A glutamate on one strand of the target, a biotin/lipoyl-binding carrier protein from Actinomycetes, stood out at this site, with polar side chains of the nanobody binder gathered around it. All structures and binding effects described here were computed, not measured.

Target: MPGRRGSPSQAPPHRHLTGGRTGGAPVAEEVRAEMVANVWKVVAAQGDTVDDGDVLVILESMKMEIPVVVETAGTVTELRVGEGDVVQEGDVIAVID

Starting nanobody: QVQLQESGGGSVQAGGSLKLSCAASGRTSKIIKMGWFRQAPGQDREFVATIYSKGIANYADSVKGRFTISRDNAKNTGYLQMNSLKPEDTAVYYCAALVYISGSSPGLYWYWGQGTQVTVSS

The predicted pose of the binder on its target:
Amino acid sequence: MPGRRGSPSQAPPHRHLTGGRTGGAPVAEEVRAEMVANVWKVVAAQGDTVDDGDVLVILESMKMEIPVVVETAGTVTELRVGEGDVVQEGDVIAVID
Amino acid sequence: QVQLQESGGGSVQAGGSLKLSCAASGRTSKIIKMGWFRQAPGQDREFVATIYSKGIANYADSVKGRFTISRDNAKNTGYLQMNSLKPEDTAVYYCAALVYISGSSPGLYWYWGQGTQVTVSS
Repeated sequence: MPGRRGSPSQAPPHRHLTGGRTGGAPVAEEVRAEMVANVWKVVAAQGDTVDDGDVLVILESMKMEIPVVVETAGTVTELRVGEGDVVQEGDVIAVID
Repeated sequence: QVQLQESGGGSVQAGGSLKLSCAASGRTSKIIKMGWFRQAPGQDREFVATIYSKGIANYADSVKGRFTISRDNAKNTGYLQMNSLKPEDTAVYYCAALVYISGSSPGLYWYWGQGTQVTVSS
């Protein structure tokens, strides 16, 4: 029986942003779609506290389920997609702060 | 490094019921999805059912209405209630878990149990 490895690396943390966090403008984590897909299920809600590995949404592309997971713990400050939406590569799905 | 231990397999008459269990141990804090797959002799392994930690479940068409997947997140244990069993349900049933692993190679990884035999006699 073959094992199954997980998805490629999630969207990188904000390592390309300049400066560190400041009290007035914290750097939020943007969770982005890695490919064109349909939003099959929305699992998290705006205002939720999430830990790394928690599922935000489940996408569907070419009959494959693609769970989108949090990489850095925080609060879901924005949820920009709903069930039935189509996302494109690079679209922001959620903002974690 | 998650280990899965299946139990509950055995032999029953057609129309009977069995409940399979799958206990996960090891790095179990981020089990995203648990599931069951089965393989009959001479056939490819086929999907039976999966369930996410929040309860979202999917079933193969061949088992809808007869099988129910569930999980107990506190116990890191998944279950498959199999009712109205048919001879064609005879197979080795494998538990699987999709686990988020953090670190230098973060990602989602599948882990598999050893399998448990289910035999349904007509």

Numbering is sequential along each chain, with no antibody scheme. That glutamate, Glu65, met the binder's Lys33 in CDR1 and Tyr52 and Asn58 in CDR2. Nearby, the target's Trp40, Ile58 and Pro67 offered nonpolar surface.

## Mutant 1: Y52I, W110I

Y52I with W110I was predicted to be strongly detrimental. Tyr52 had rested on the target's Ile58 and Pro67 and hydrogen-bonded to Glu65, whereas Trp110 in CDR3 had no stable contact. The mutant could not be placed reliably, perhaps because isoleucine lacks the ring and hydroxyl.

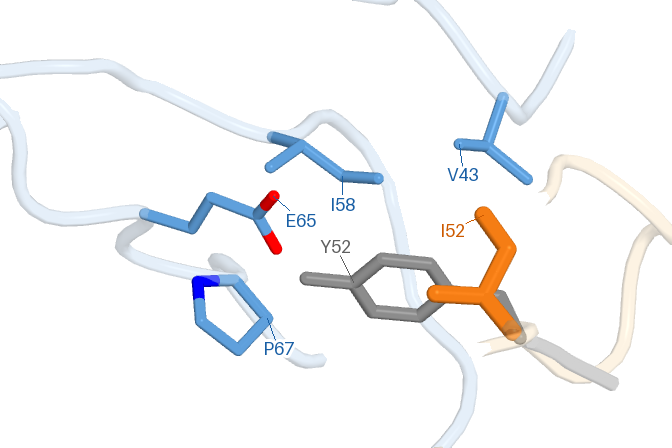
Y52I on the earlier pose near Ile58, Glu65 and Pro67, with the old side chain gray, the new one orange and target residues blue. Throughout, dashed lines are the polar contacts of just the one model drawn; the description keeps to bonds found in a majority of the models.

## Mutant 2: K33H, Y52W

K33H and Y52W probably left the binder holding far less tightly, and no dependable pose emerged. Histidine would poorly replace Lys33's salt bridge to the target's Glu65, and tryptophan is bulkier than tyrosine and lacks its hydroxyl.

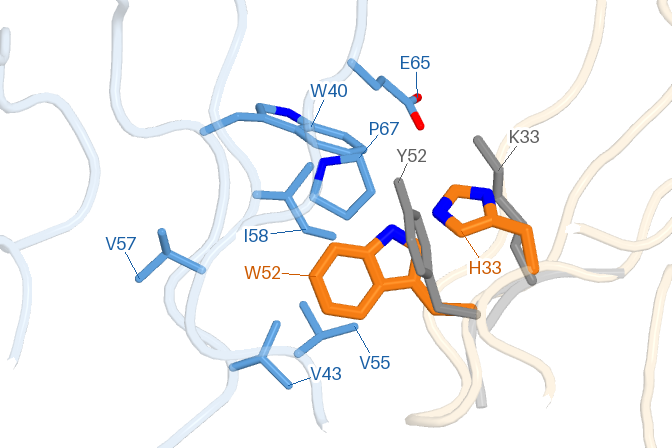
K33H and Y52W on the earlier pose near the target's Ile58, Glu65 and Pro67.

## Mutant 3: K54S, L108G

K54S with L108G fell far behind the starting design in predicted binding. Lys54 in CDR2 had lain against the target's Val43, and Leu108 in CDR3 against Pro67. Both mutations removed nonpolar surface, which may explain why the pose became uncertain.

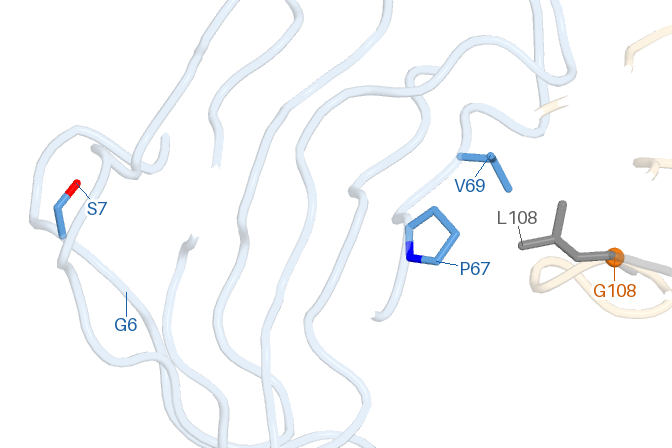
L108G near the target's Pro67 and Val69.

## Mutant 4: I32V, G107H

I32V with G107H was predicted to be favorable and became the best design so far. The pose shifted, and the smaller Val32 in CDR1 met the target's Pro67 where isoleucine had met Val55. His107 in CDR3 reached the target's Glu71, whereas glycine had made no lasting contact. Either change could have helped.

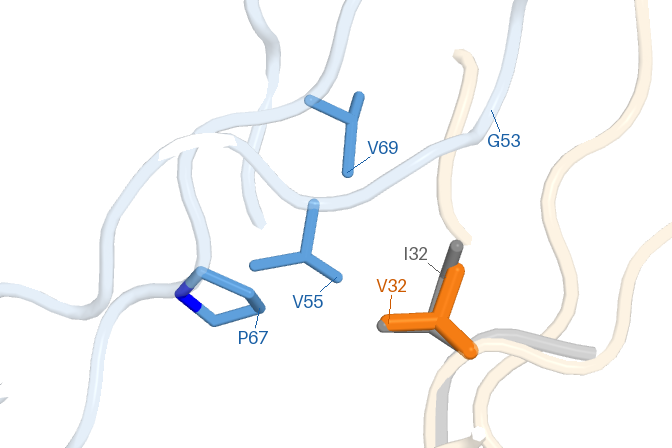
I32V near the target's Val55 and Pro67, with the old binder laid onto the new pose.

## Mutant 5: Y52R, S105I

When Y52R and S105I were introduced, predicted binding weakened sharply. Ser105 in CDR3 had no regular partner. Arginine might pair with the target's Glu65 but would hardly cover Ile58 and Pro67 as Tyr52 had, and no reliable pose was found.

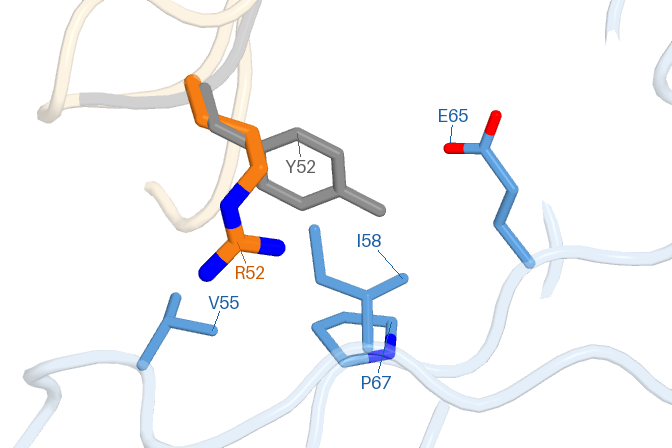
Y52R on the earlier pose near the target's Ile58, Glu65 and Pro67.

## Mutant 6: S102L, L108E

The computed effect of S102L with L108E was severely detrimental. In CDR3, Ser102 had only brushed the target's Asp52, and Leu108 its His14 and Pro67. The pose became uncertain, which such light contacts do not readily explain.

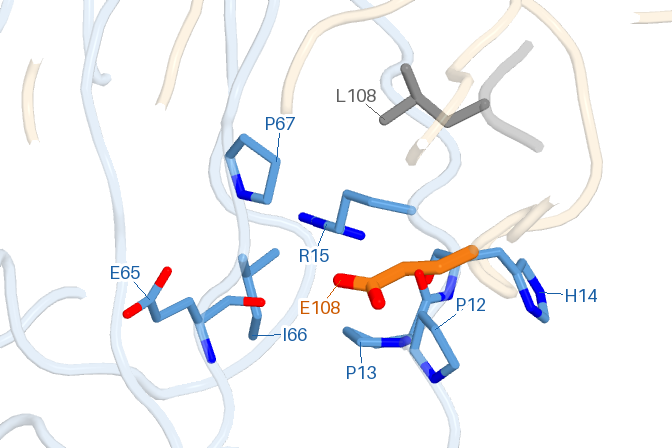
L108E on the earlier pose near the target's His14 and Pro67.

## Mutant 7: Y52L, K54N

The prediction for Y52L with K54N was a large loss, with no credible pose. Leucine could not reproduce Tyr52's hydrogen bond to the target's Glu65, and asparagine offered less nonpolar chain than Lys54 had laid against Val43.

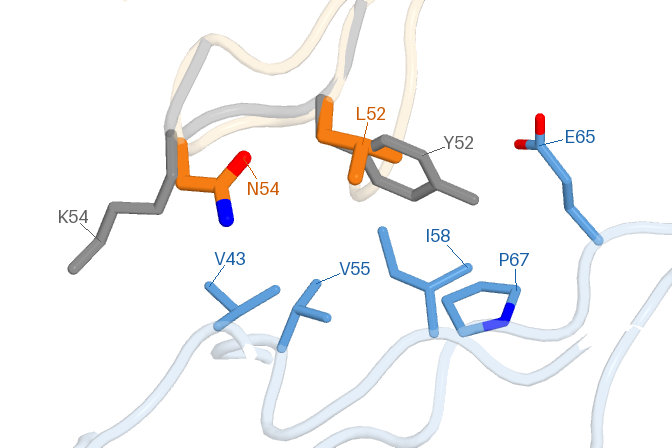
Y52L and K54N on the earlier pose near the target's Val43, Ile58 and Glu65.

## Mutant 8: K30T, N58L

K30T and N58L were expected to loosen binding. Lys30 in CDR1 had formed a salt bridge with the target's Asp54, but threonine merely grazed Asp52 and Gly53. In the shifted pose, Leu58 still lay on the target's Trp40 and touched Glu65 without asparagine's hydrogen bond. Both acids thus lost a polar partner, the likely cost.

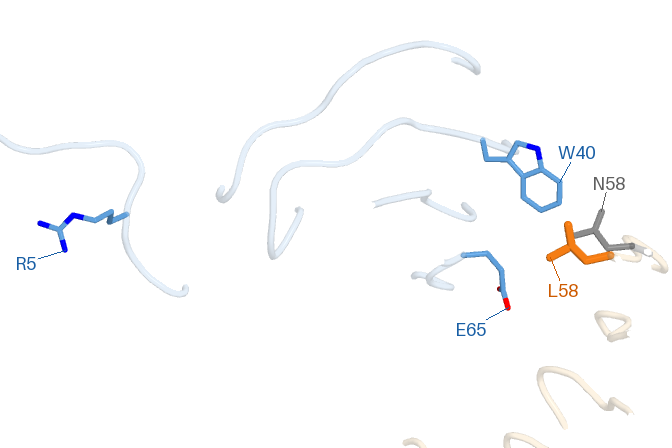
N58L near the target's Arg5, Trp40 and Glu65.

## Mutant 9: Y52L, L108Y

Y52L with L108Y trailed the best design so far by a wide predicted margin and had no trustworthy pose. Tyr52's ring and its bond to the target's Glu65 were again removed, and a bulkier residue replaced Leu108 beside the target's His14 and Pro67.

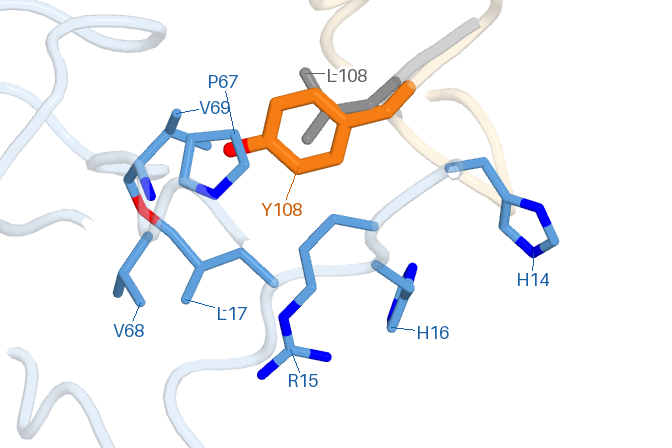
L108Y on the earlier pose near the target's His14, Arg15 and Pro67.

## Mutant 10: K33V, L98Q

K33V with L98Q was favorable for modelled binding and was carried forward. Val33 gave up the salt bridge to the target's Glu65, and Gln98 in CDR3 skimmed Pro67 as leucine had. The gain may have come from the shifted pose: the binder's Thr50 now hydrogen-bonded to Glu65, Lys30 bonded to the target's Asp52 backbone, and Ile56 met its Ile58.

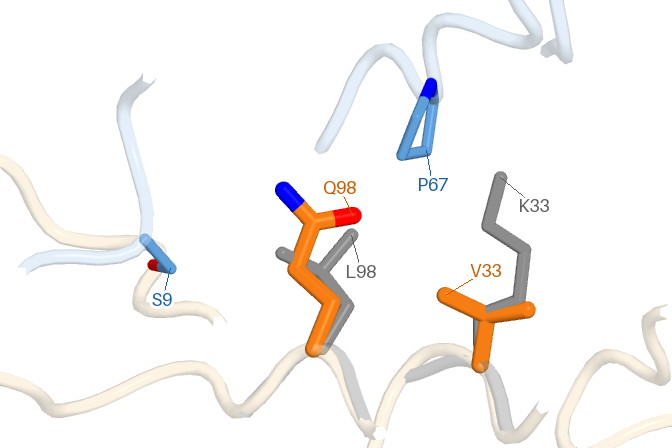
K33V and L98Q near the target's Ser9 and Pro67, with the old binder laid onto the new pose.

## Mutant 11: V32I, K54T

Introducing V32I and K54T greatly weakened predicted binding. The pose moved, Ile32 spread from the target's Pro67 onto Val55 and Val69, and Thr54 sat more closely on Val43 than lysine had. These added contacts do not explain the loss.

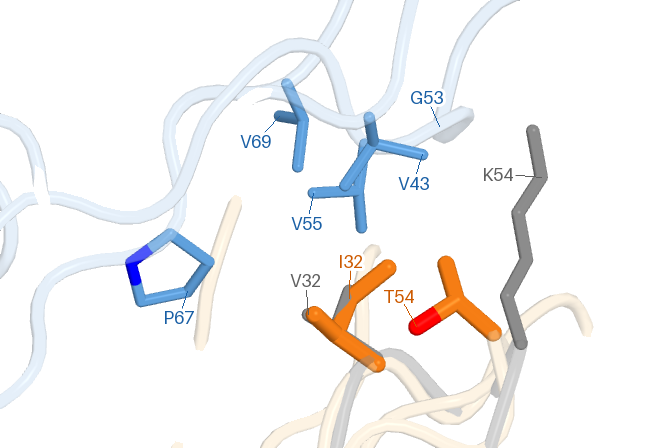
V32I and K54T near the target's Val43, Val55 and Pro67, with the old binder laid onto the new pose.

## Mutant 12: L108A, Y109M

The effect of L108A with Y109M was computed to be highly detrimental. Alanine lost Leu108's glancing contacts with the target's Pro8, Ser9, Pro67 and Val69, while position 109 stayed unengaged. The pose shifted, so these residues may have been supporting CDR3's shape.

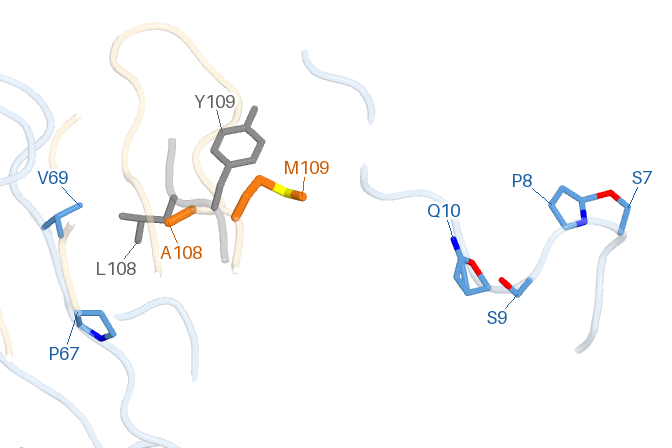
L108A and Y109M near the target's Pro8, Ser9 and Pro67.

## Mutant 13: T50S, K54R

T50S with K54R was judged, in prediction, very damaging. In CDR2, Thr50 had hydrogen-bonded to the target's Glu65 and Lys54 had grazed Val43. Although the hydroxyl and the charge survived, no reliable pose did, hinting that shape mattered.

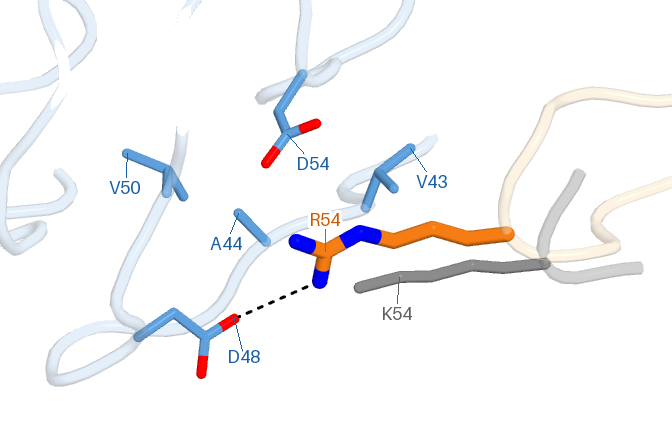
K54R near the target's Val43, Asp48 and Asp54.

## Mutant 14: A57D, S104P

A57D and S104P probably tightened binding, giving a new best design so far. Asp57 in CDR2 brushed the target's Trp40 as alanine had, and Pro104 came lightly against Gly19 and Gly20. Proline may have stiffened CDR3. In the shifted pose, the binder's Thr50, Gln98 and Tyr100 settled against Glu65, Pro67 and Leu17 respectively, although Ser102 lost its bond to Asp52 and His107 left Glu71.

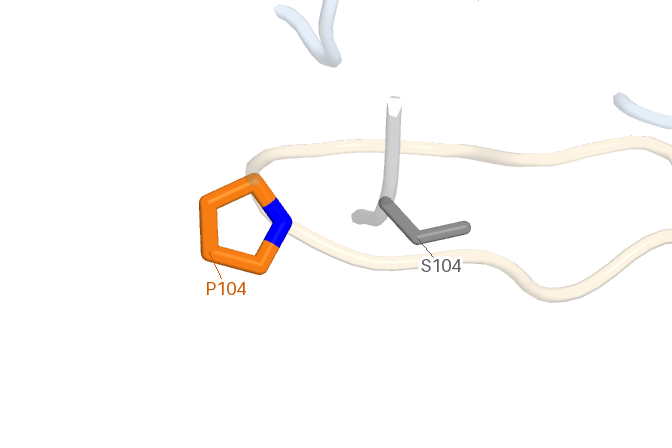
S104P, with the old binder laid onto the new pose and no target residue close enough to draw.

## Mutant 15: V33A, P106I

V33A with P106I underperformed the best design so far in predicted binding. Position 33 made no lasting contact either way. Pro106 in CDR3 had lain against the target's Leu17 and Gly19, with a backbone hydrogen bond to Leu17, and isoleucine kept none of this. As the pose moved, His107 regained the target's Glu71, but Tyr100 lost Leu17 and its bond to Asp52.

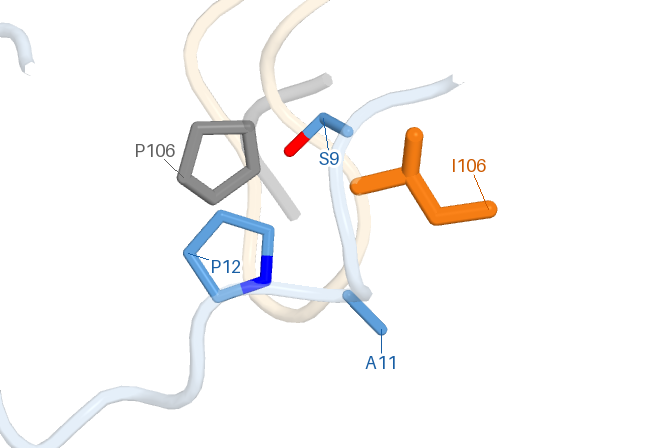
P106I near the target's Ser9, Ala11 and Pro12, with the old binder laid onto the new pose.

## Mutant 16: D57F, P106V

D57F with P106V was predicted to be unfavorable. Phe57 still only skimmed the target's Trp40, while Val106 lost Leu17 and Gly19 and the pose shifted. Since isoleucine had also let go, proline's constrained backbone may have secured this contact.

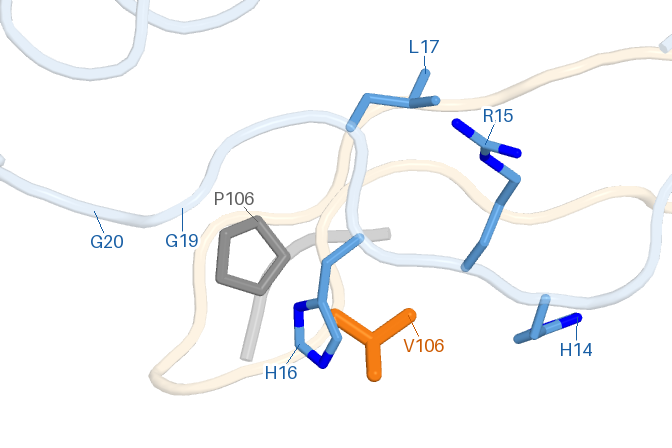
P106V near the target's His16, Leu17 and Gly19.

## Mutant 17: V32I, D57A

When V32I and D57A restored the starting residues, modelled binding weakened. Position 57 still brushed the target's Trp40. Ile32 added Val55 to its Pro67 contact, but the binder's Gln98 lost its fit against Pro67, so the extra methyl may have interfered.

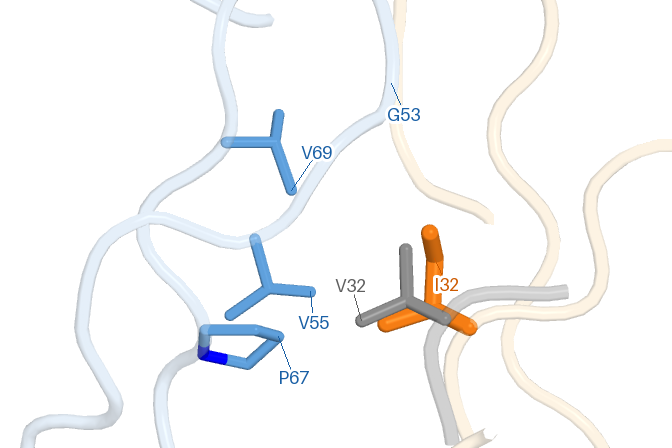
V32I near the target's Val55, Pro67 and Val69.

## Mutant 18: Y100E, G103P

The predicted effect of Y100E with G103P was strongly detrimental, leaving no dependable pose. Tyr100 in CDR3 had covered the target's Leu17, Asp52, Gly53 and Val69 and hydrogen-bonded to Asp52, which glutamate would probably repel. Proline could also have distorted the loop at Gly103, beside the target's Gly20.

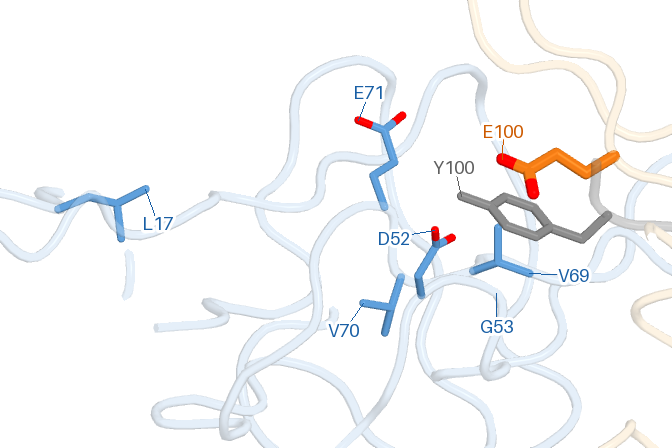
Y100E near the target's Leu17, Asp52, Gly53 and Val69.

## Mutant 19: T50D, S102K

T50D with S102K proved inconsequential for predicted binding and was not kept. Lys102 gained a salt bridge to the target's Asp52, while Asp50 traded threonine's hydrogen bond to Glu65 for a like charge beside it. These effects may have cancelled in a shifted pose that gained contacts at the target's Pro8 and Ser9 but lost others at Leu17.

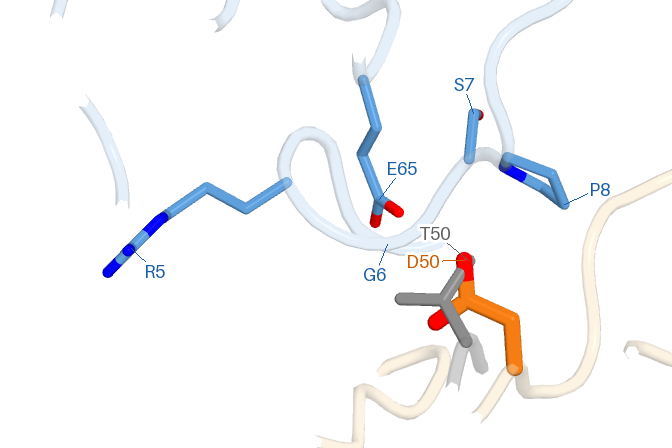
T50D near the target's Pro8 and Glu65.

## The resulting design

The best design overall was mutant 14, carrying I32V, K33V, A57D, L98Q, S104P and G107H. It was predicted to bind far better than the start, with a confidently modelled interface.

Final nanobody: QVQLQESGGGSVQAGGSLKLSCAASGRTSKIVVMGWFRQAPGQDREFVATIYSKGIDNYADSVKGRFTISRDNAKNTGYLQMNSLKPEDTAVYYCAAQVYISGPSPHLYWYWGQGTQVTVSS

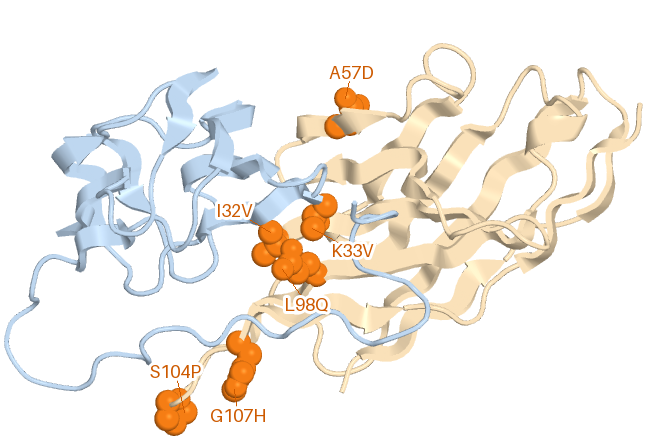
The final complex, with the target pale blue, the binder pale orange and side chains that differ from the start as orange spheres.

## What this target wants

Mutations came in pairs, so individual preferences remain inferences. The predictions favored neutral hydrogen-bond donors around the target's Glu65: the binder's Thr50, Tyr52 and Asn58. Tyr52 also covered the target's Ile58 and Pro67, and every mutant replacing it fared far worse. The binder's Ile56 supplied nonpolar surface for Trp40, Lys41 and Ile58, while a compact Val32 and Gln98 flanked Pro67. The target's acidic loop suited Lys30, paired with Asp54, and Tyr100, bonded to Asp52.

Binder residues 106 to 110 ran along the target's N-terminal stretch from Pro12 to Gly19, with backbone bonds from Pro106 and Leu108, and framework Arg45 and Trp112 met its Pro8. Contacts with this probably flexible stretch varied between poses and deserve caution.

The predictions favored keeping the binder's Pro106, Lys54 and Leu108, even though the last two often made only light contact. They argued against enlarging Val32, stripping polar partners from the target's acids, or placing another acid beside them.